The target is a bacterial methylated-DNA--protein-cysteine methyltransferase: MIETRLFLETLPTPTGLLRIVTDERETIRLLDWGAADDPADLRRRLPLGVGRLRLEARRAPSPARGAVDAYFNGDAAALDALAVETGGSVFQRQVWAALRTIPAGATVSYGEIARRIGAAGAARAVGLANNRNPIVLVIPCHRVIGADGALVGYGGGLERKLWLLRHEGALL

The starting design is a 78-residue minibinder: MTFIELAFEYYKDMKKNPPPEAEREALKEAAEDRIEQLEAIGDEEFEEEIAQLKAFAEALENGEINELMDEYLEDFLQ

Predicted structure:
């Protein structure tokens, strides 16, 4: 059985405590607002395909942590080049890749994301994929809104979504 | 909002706004992916969520109206 070594760290932010899980190549496997460091909870949130996990506390801050810190300090583009590994279905990965093309300060509708990935009419399916995003901020699911401006479907909660959009200058 | 809560909201909406075939397939795939994830953990804590997601996927396969999913939705709203 192949064992995947993963490294856990946390970062306090204006939106709450973020958990960051990276692998030996510094690829981000999870980034979320978890309630506590709990191996069972982390396993529930990690994508399929990681197999047997060896979760270790990270000794030195990752490049991902530094980039996230820079993002909260006003460098909205700091996250653009970070490597991610999400797992997930083909459709989910198409959605998450499309999300990464939305620049800070912009928003896109669920329907437009559906159109961009060749699945016109699948806005609710985009919503479910958006909700399942394992790597918040870097995959900017908060930048997707309803056609009428509705802020539904965001797994991190509406207050966080509003905060992030204001932080990026997409809302006043 | 959790994945299962959002699935319930979409089921409610789909009864009024039926999904096109492409969306139906994508929603079913999303539910099946979540089911597979929860089953791989193997914790009995997730048995109810797995059952609810299976009903959701079945409703998508057989149409938007499903008596079992309707029952789950009613319980969820209470």
């Amino acid at each position: 059985m192949i064992e995947t070594r993963l490294f856990l760290e946390t970062l306090p932010t204006p939106t709450g405590l973020l958990r960051i899980v990276t692998d030996e190549r510094e690829t981000i496997r999870l980034l979320d607002w978890g309630a506590a460091d709990d191996p069972a909870d982390l396993r529930r949130r990690l994508p399929l395909g990681v197999g047997r996990l060896r979760l270790e506390a990270r000794r030195a801050p990752s490049p991902a942590r530094g980039a996230v810190d820079a993002y909260f300090n006003g460098d909205a583009a700091a996250l653009d080049a970070l490597a991610v590994e999400t797992g997930g279905s083909v459709f989910q990965r198409q959605v998450w890749a499309a999300l990464r093309t939305i620049p800070a300060g912009a928003t896109v509708s669920y329907g437009e994301i559906a159109r961009r990935i060749g699945a016109a009419g699948a806005a609710r399916a985009v919503g479910l994929a958006n909700n399942r995003n394992p790597i918040v901020l870097v995959i900017p699911c908060h930048r997707v809104i309803g056609a009428d401006g509705a802020l539904v479907g965001y797994g991190g909660g509406l207050e966080r979504k509003l905060w992030l959009l204001r932080h990026e200058g997409a809302l006043l | 909002m959790t994945f299962i809560e959002l699935a319930f909201e979409y089921y409610k909406d789909m009864k009024k706004n039926p999904p096109p075939e492409a969306e139906r397939e994508a929603l079913k795939e999303a539910a099946e992916d979540r089911i597979e994830q929860l089953e791989a953990i193997g914790d009995e804590e997730f048995e109810e969520e797995i059952a609810q997601l299976k009903a959701f996927a079945e409703a998508l396969e057989n149409g938007e109206i499903n008596e079992l999913m309707d029952e789950y939705l009613e319980d969820f709203l209470q």

The site centers on a helical stretch of the target, where hydrophobic L128 lies between positively charged R124 and R132. Target residues S89 to Q92 and another pair of arginines, R43 and R44, extend the surface. All structures here are modeled, so read every effect on binding as a prediction, not a measurement. Each round mutates the parent, meaning the best design so far.

Round 1 is E23A, in binder helix 2. What it does, basically, is reduce predicted binding sharply. The parent's glutamate forms a salt bridge with target R124 and hydrogen bonds to the backbone of R124 and A125. Alanine can do neither. The variant cannot be placed on the target with confidence, so its contacts are unknown, and the parent stays.

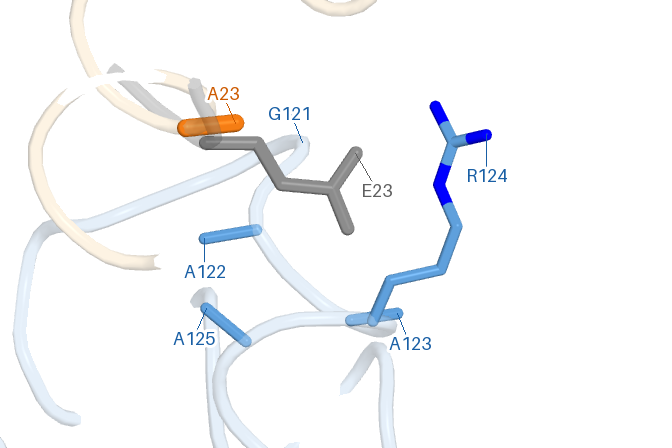
E23A beside target residues G121 to A125, with the old side chain gray, the new one orange and the target blue. Throughout, dashed lines are the polar contacts of just the one model drawn; the text goes by what most predictions agree on, which may be fewer bonds.

For R34E+Q37H, in round 2, predicted binding to the target is higher. On helix 2, binder R34 holds a positive charge near target R132, whereas E34 forms salt bridges with both R132 and R44. Binder H37 gives up glutamine's hydrogen bond to target R132 and bonds to the target backbone at R44 instead of L46. Turning repulsion into attraction plausibly helps, but the mutations are not tested separately. Both enter the parent.

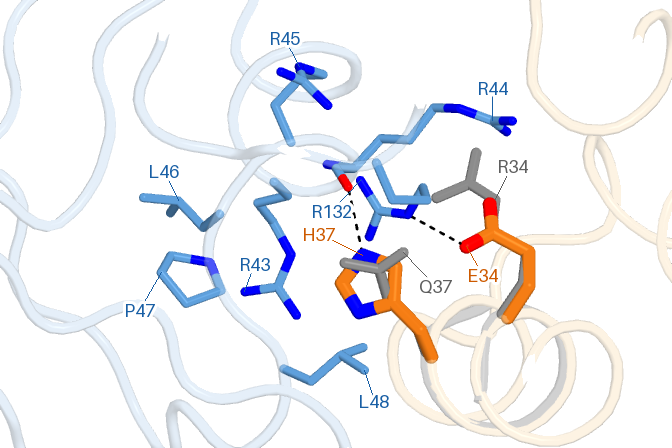
R34E+Q37H with target residues R43 to L48 and R132.

For the A30Q+I65P variant of round 3, the interface is predicted to bind better. In helix 2, A30 touches target L128, while the longer Q30 reaches target Q92 and hydrogen bonds to the backbone of A125. Binder position 65 sits in a loop, without lasting target contact before or after. Glutamine offers the visible explanation, though proline could act through the fold. Both carry forward.

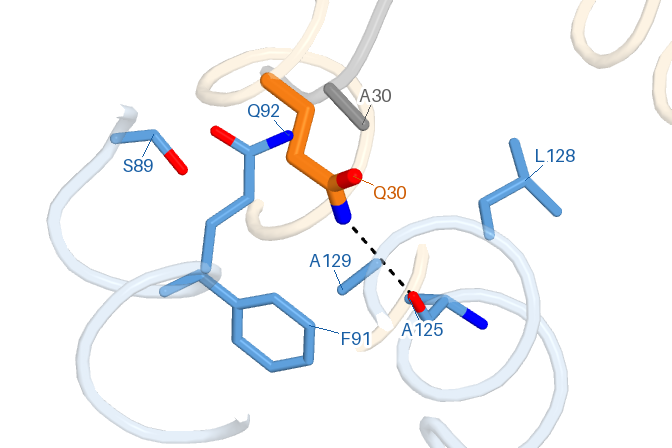
A30Q among target residues including Q92, A125 and L128.

Round 4 applies E23A to this new parent. What it does is cut predicted binding steeply. Alanine touches only target A122, losing the R124 salt bridge and the backbone hydrogen bonds. The gains elsewhere apparently cannot replace this polar anchor, and E23 stays.

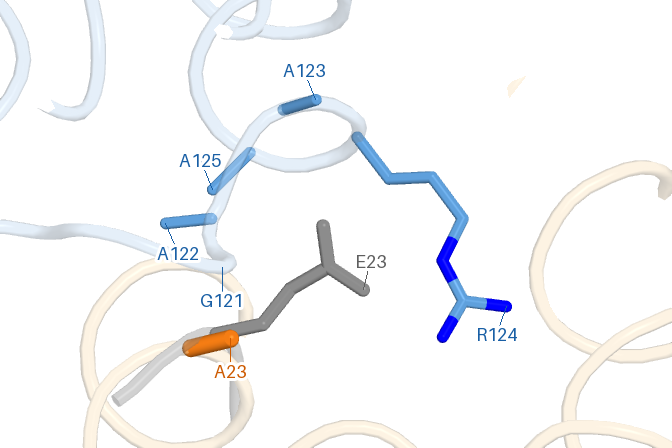
E23A with target residues G121 to A125.

For L6M, in round 5, computed binding is lower. From binder helix 1, leucine lies against target L128, N131 and R132, and methionine keeps the first two. Perhaps branched leucine fits better than a flexible chain, though the contacts alone do not settle this. The parent keeps L6.

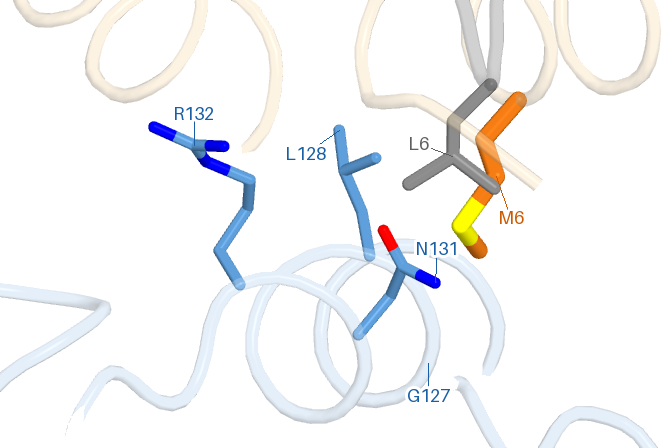
L6M with target G127, L128, N131 and R132.

For the F3R+Q30M variant of round 6, the modeled interface binds worse. F3, in helix 1, rests on target L128 and R132. Arginine leaves L128 and brings a like charge up to R132. Binder M30 trades glutamine's backbone hydrogen bond for packing against target F91, Q92, L128 and A129. Repulsion is a reasonable suspect, but this pair cannot assign the blame. Neither mutation is kept.

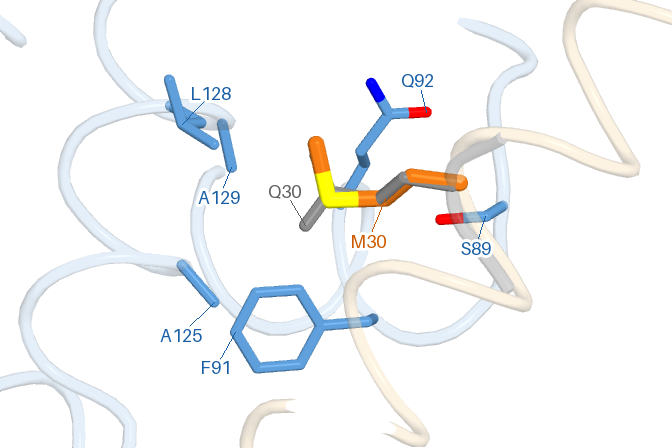
Q30M among target residues including F91, Q92, L128 and A129.

Round 7 is A7V, in helix 1. What it does, basically, is boost predicted binding. Alanine has no consistent contact with the target, whereas valine reaches target L128, probably extending the hydrophobic cover over it. Elsewhere, binder E23 gains a hydrogen bond to the target backbone at A123, and binder E29 gains one to target S89, so some benefit may be indirect. V7 joins the parent.

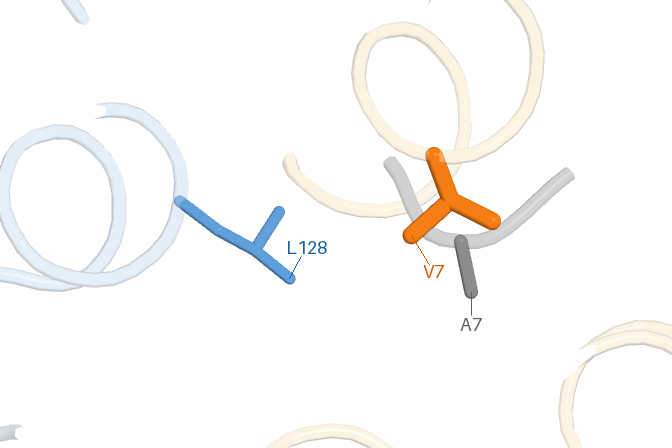
A7V with target L128.

For M14F+Q30M, in round 8, expected binding is about steady. M14, in helix 1, touches target R124, but phenylalanine does not hold that contact. Binder M30 loses hydrogen bonds to the target backbone at A125 and A129 while adding contact with F91. Binder F3 also slips off target L128. New packing may offset these losses, and the result points toward F3R as the liability in round 6. The parent is unchanged.

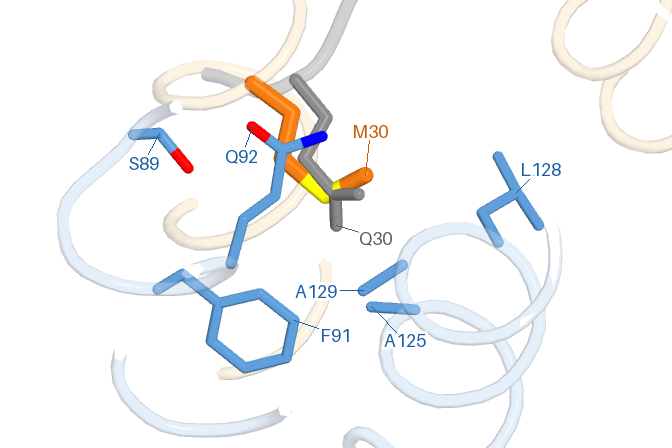
Q30M with target residues including F91, Q92, A125 and A129.

For the F3L variant of round 9, the interface is predicted to bind much as before. Leucine still meets target L128 and R132, although a backbone hydrogen bond to target N131 disappears, as does binder V7's contact with L128. An aromatic ring therefore seems unnecessary here. With no clear gain, F3 remains.

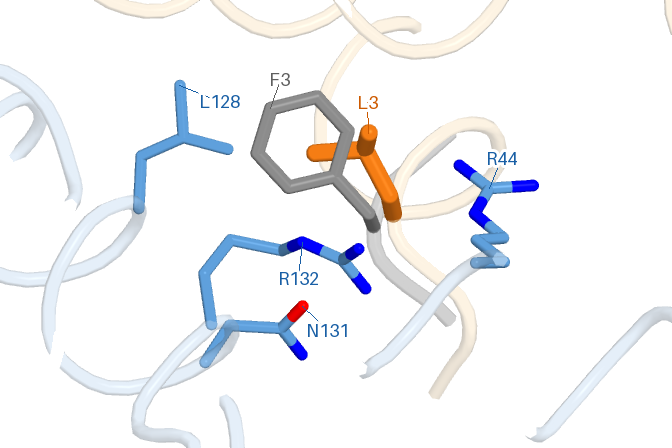
F3L with target R44, L128, N131 and R132.

Round 10 is Y10L+E49T. What the pair does is leave predicted binding roughly as it was. In helix 1, L10 keeps tyrosine's contacts with target R124 and L128 but misses G127. In helix 3, T49 loses glutamate's salt bridge to target R44, and binder E34 loses its own bridge to that arginine. These charge pairs may be worth little, as is common on surfaces open to water. The parent stands.

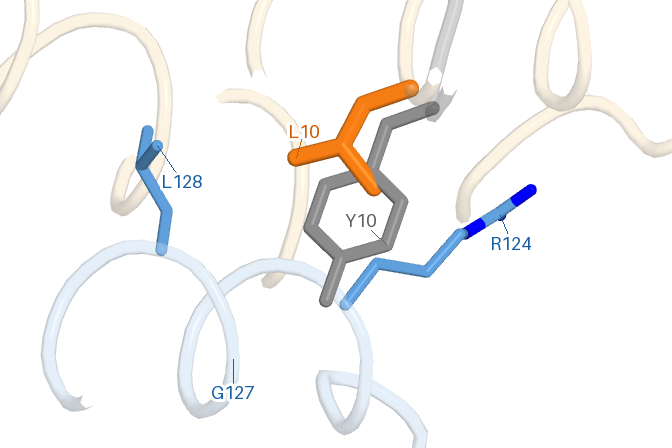
Y10L with target R124, G127 and L128.

For H37W+F46D, in round 11, modeled binding is lower. Binder W37 keeps the hydrogen bond to the target backbone at R44, loses the one at R43, and leans on R44 and L48. In binder helix 3, D46 replaces phenylalanine's packing against target R44 with a salt bridge, while binder E34 and L38 lose hold of that arginine. Added bulk or crowded negative charge could be responsible. Neither mutation carries forward.

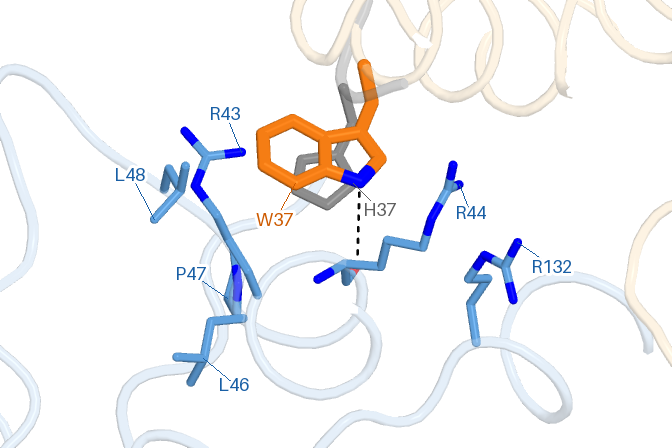
H37W with target residues including R43, R44 and L48.

For the F3L+H37K variant of round 12, the computed interface binds about the same. Binder L3 again covers target L128 and R132. Binder K37 hydrogen bonds to the target backbone at R44 and L46, where histidine uses R43 and R44. Backbone carbonyls are good partners for lysine, which may explain why its charge is tolerated near arginines. The parent is retained.

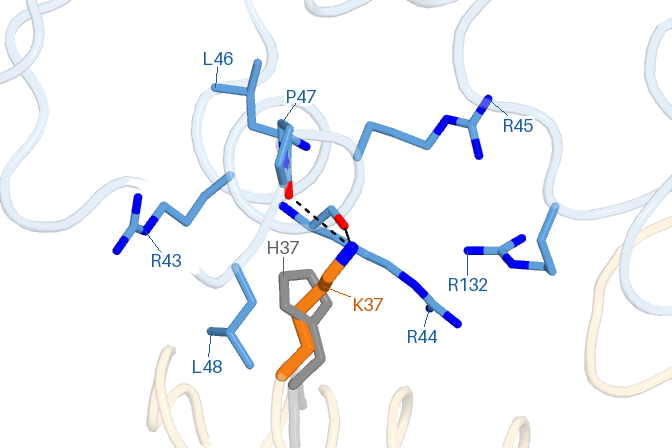
H37K with target residues R43 to L48 and R132.

Round 13 is E23L. What it does, basically, is reduce predicted binding by a wide margin. Leucine lies against target A122, R124 and A125 but makes neither glutamate's salt bridge nor its backbone hydrogen bonds. Read alongside E23A, this suggests that the position needs the carboxylate and that filling the space is not enough. E23 stays.

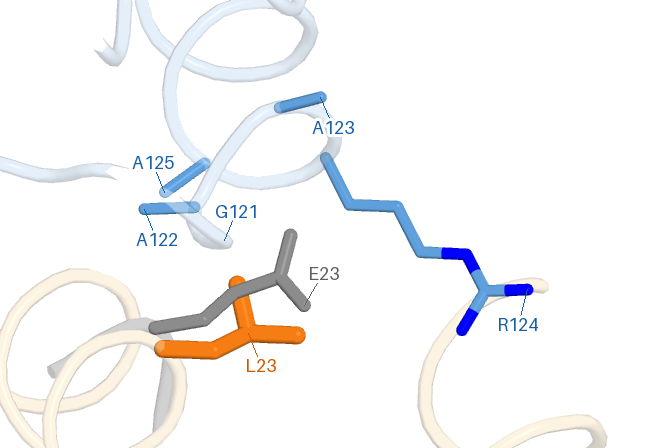
E23L with target residues G121 to A125.

For F3H+L27I, in round 14, predicted binding to the target is lower. Binder H3 keeps target R132 but loses L128, and binder V7 loses L128 too. In helix 2, I27 touches target A125 and L128 just as leucine does. The more polar histidine may suit this patch poorly, although a cost from isoleucine's different branching cannot be excluded. Both mutations are dropped.

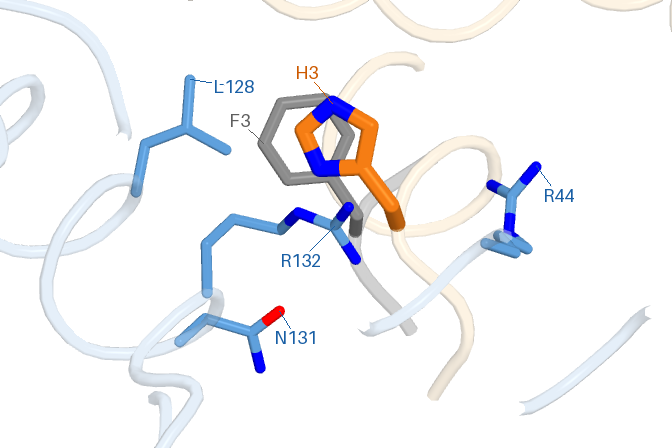
F3H with target R44, L128, N131 and R132.

For the F3Y+Y10V variant of round 15, the interface is expected to bind about as well as the parent's. Binder Y3 preserves packing against target L128 and R132, without the backbone hydrogen bond to N131. Binder V10, like L10, keeps target R124 and L128 and gives up G127. Both positions seem to accept nonpolar surface in several shapes. The parent does not change.

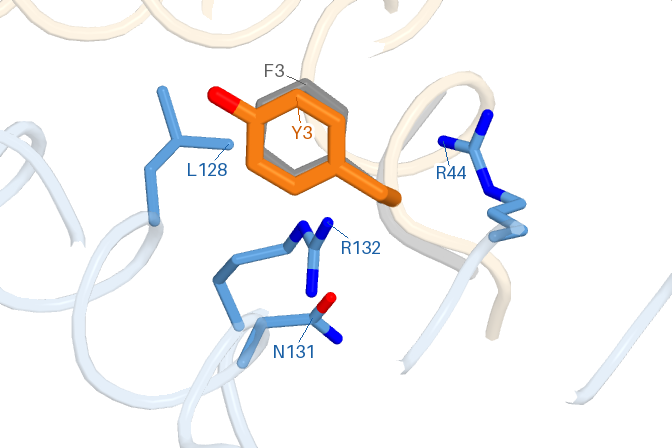
F3Y with target R44, L128, N131 and R132.

Round 16 is F46L, in binder helix 3. What it does is leave predicted binding essentially where it was. Phenylalanine rests against target R44, which leucine only grazes, and binder E34 again loses its R44 salt bridge. As in round 10, individual contacts with this arginine look dispensable. F46 is kept.

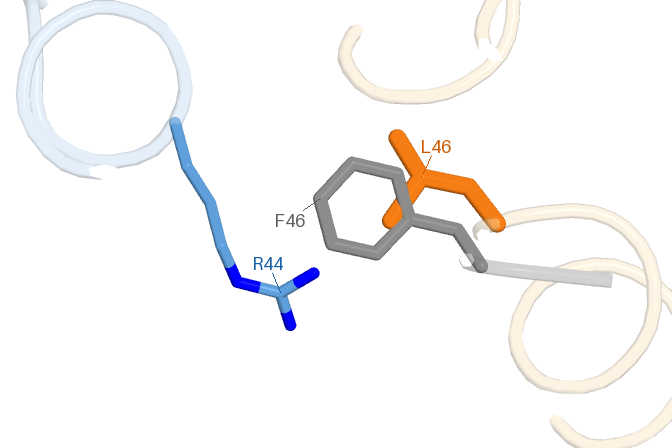
F46L with target R44.

The best design overall is the parent from round 7, A7V+A30Q+R34E+Q37H+I65P, which has a confidently modeled interface and is predicted to bind far better than the start: MTFIELVFEYYKDMKKNPPPEAEREALKEQAEDEIEHLEAIGDEEFEEEIAQLKAFAEALENGEPNELMDEYLEDFLQ

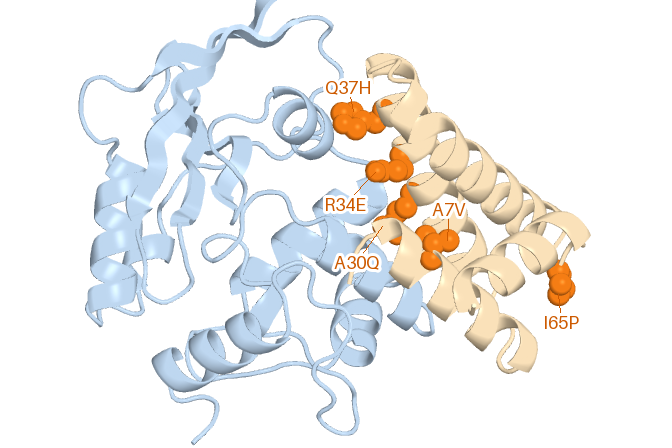
The whole final complex, with the target pale blue, the binder pale orange and the side chains that differ from the start as orange spheres.

What does this target want from a binder? Most clearly, the predictions favor glutamate at binder position 23, pairing with target R124 and hydrogen bonding to the backbone from A123 to A125. They also favor hydrophobic cover around target L128, supplied by binder positions 3, 6, 7, 10 and 27. Leucine is preferred to methionine at 6, and valine to alanine at 7. Position 3 accepts phenylalanine, leucine or tyrosine, and position 10 accepts tyrosine, leucine or valine, though several of these appear only in paired mutations.

Along binder helix 2, the models favor glutamate at 34, facing target R132, together with histidine at 37, where lysine also reaches the target backbone. Glutamine at binder position 30 is favored in company with proline at 65, and methionine at 30 appears tolerable.

The predictions argue most strongly against alanine or leucine at binder position 23. More tentatively, because the evidence comes from pairs, they disfavor positive charge beside target R132, F3H combined with L27I, and H37W combined with F46D.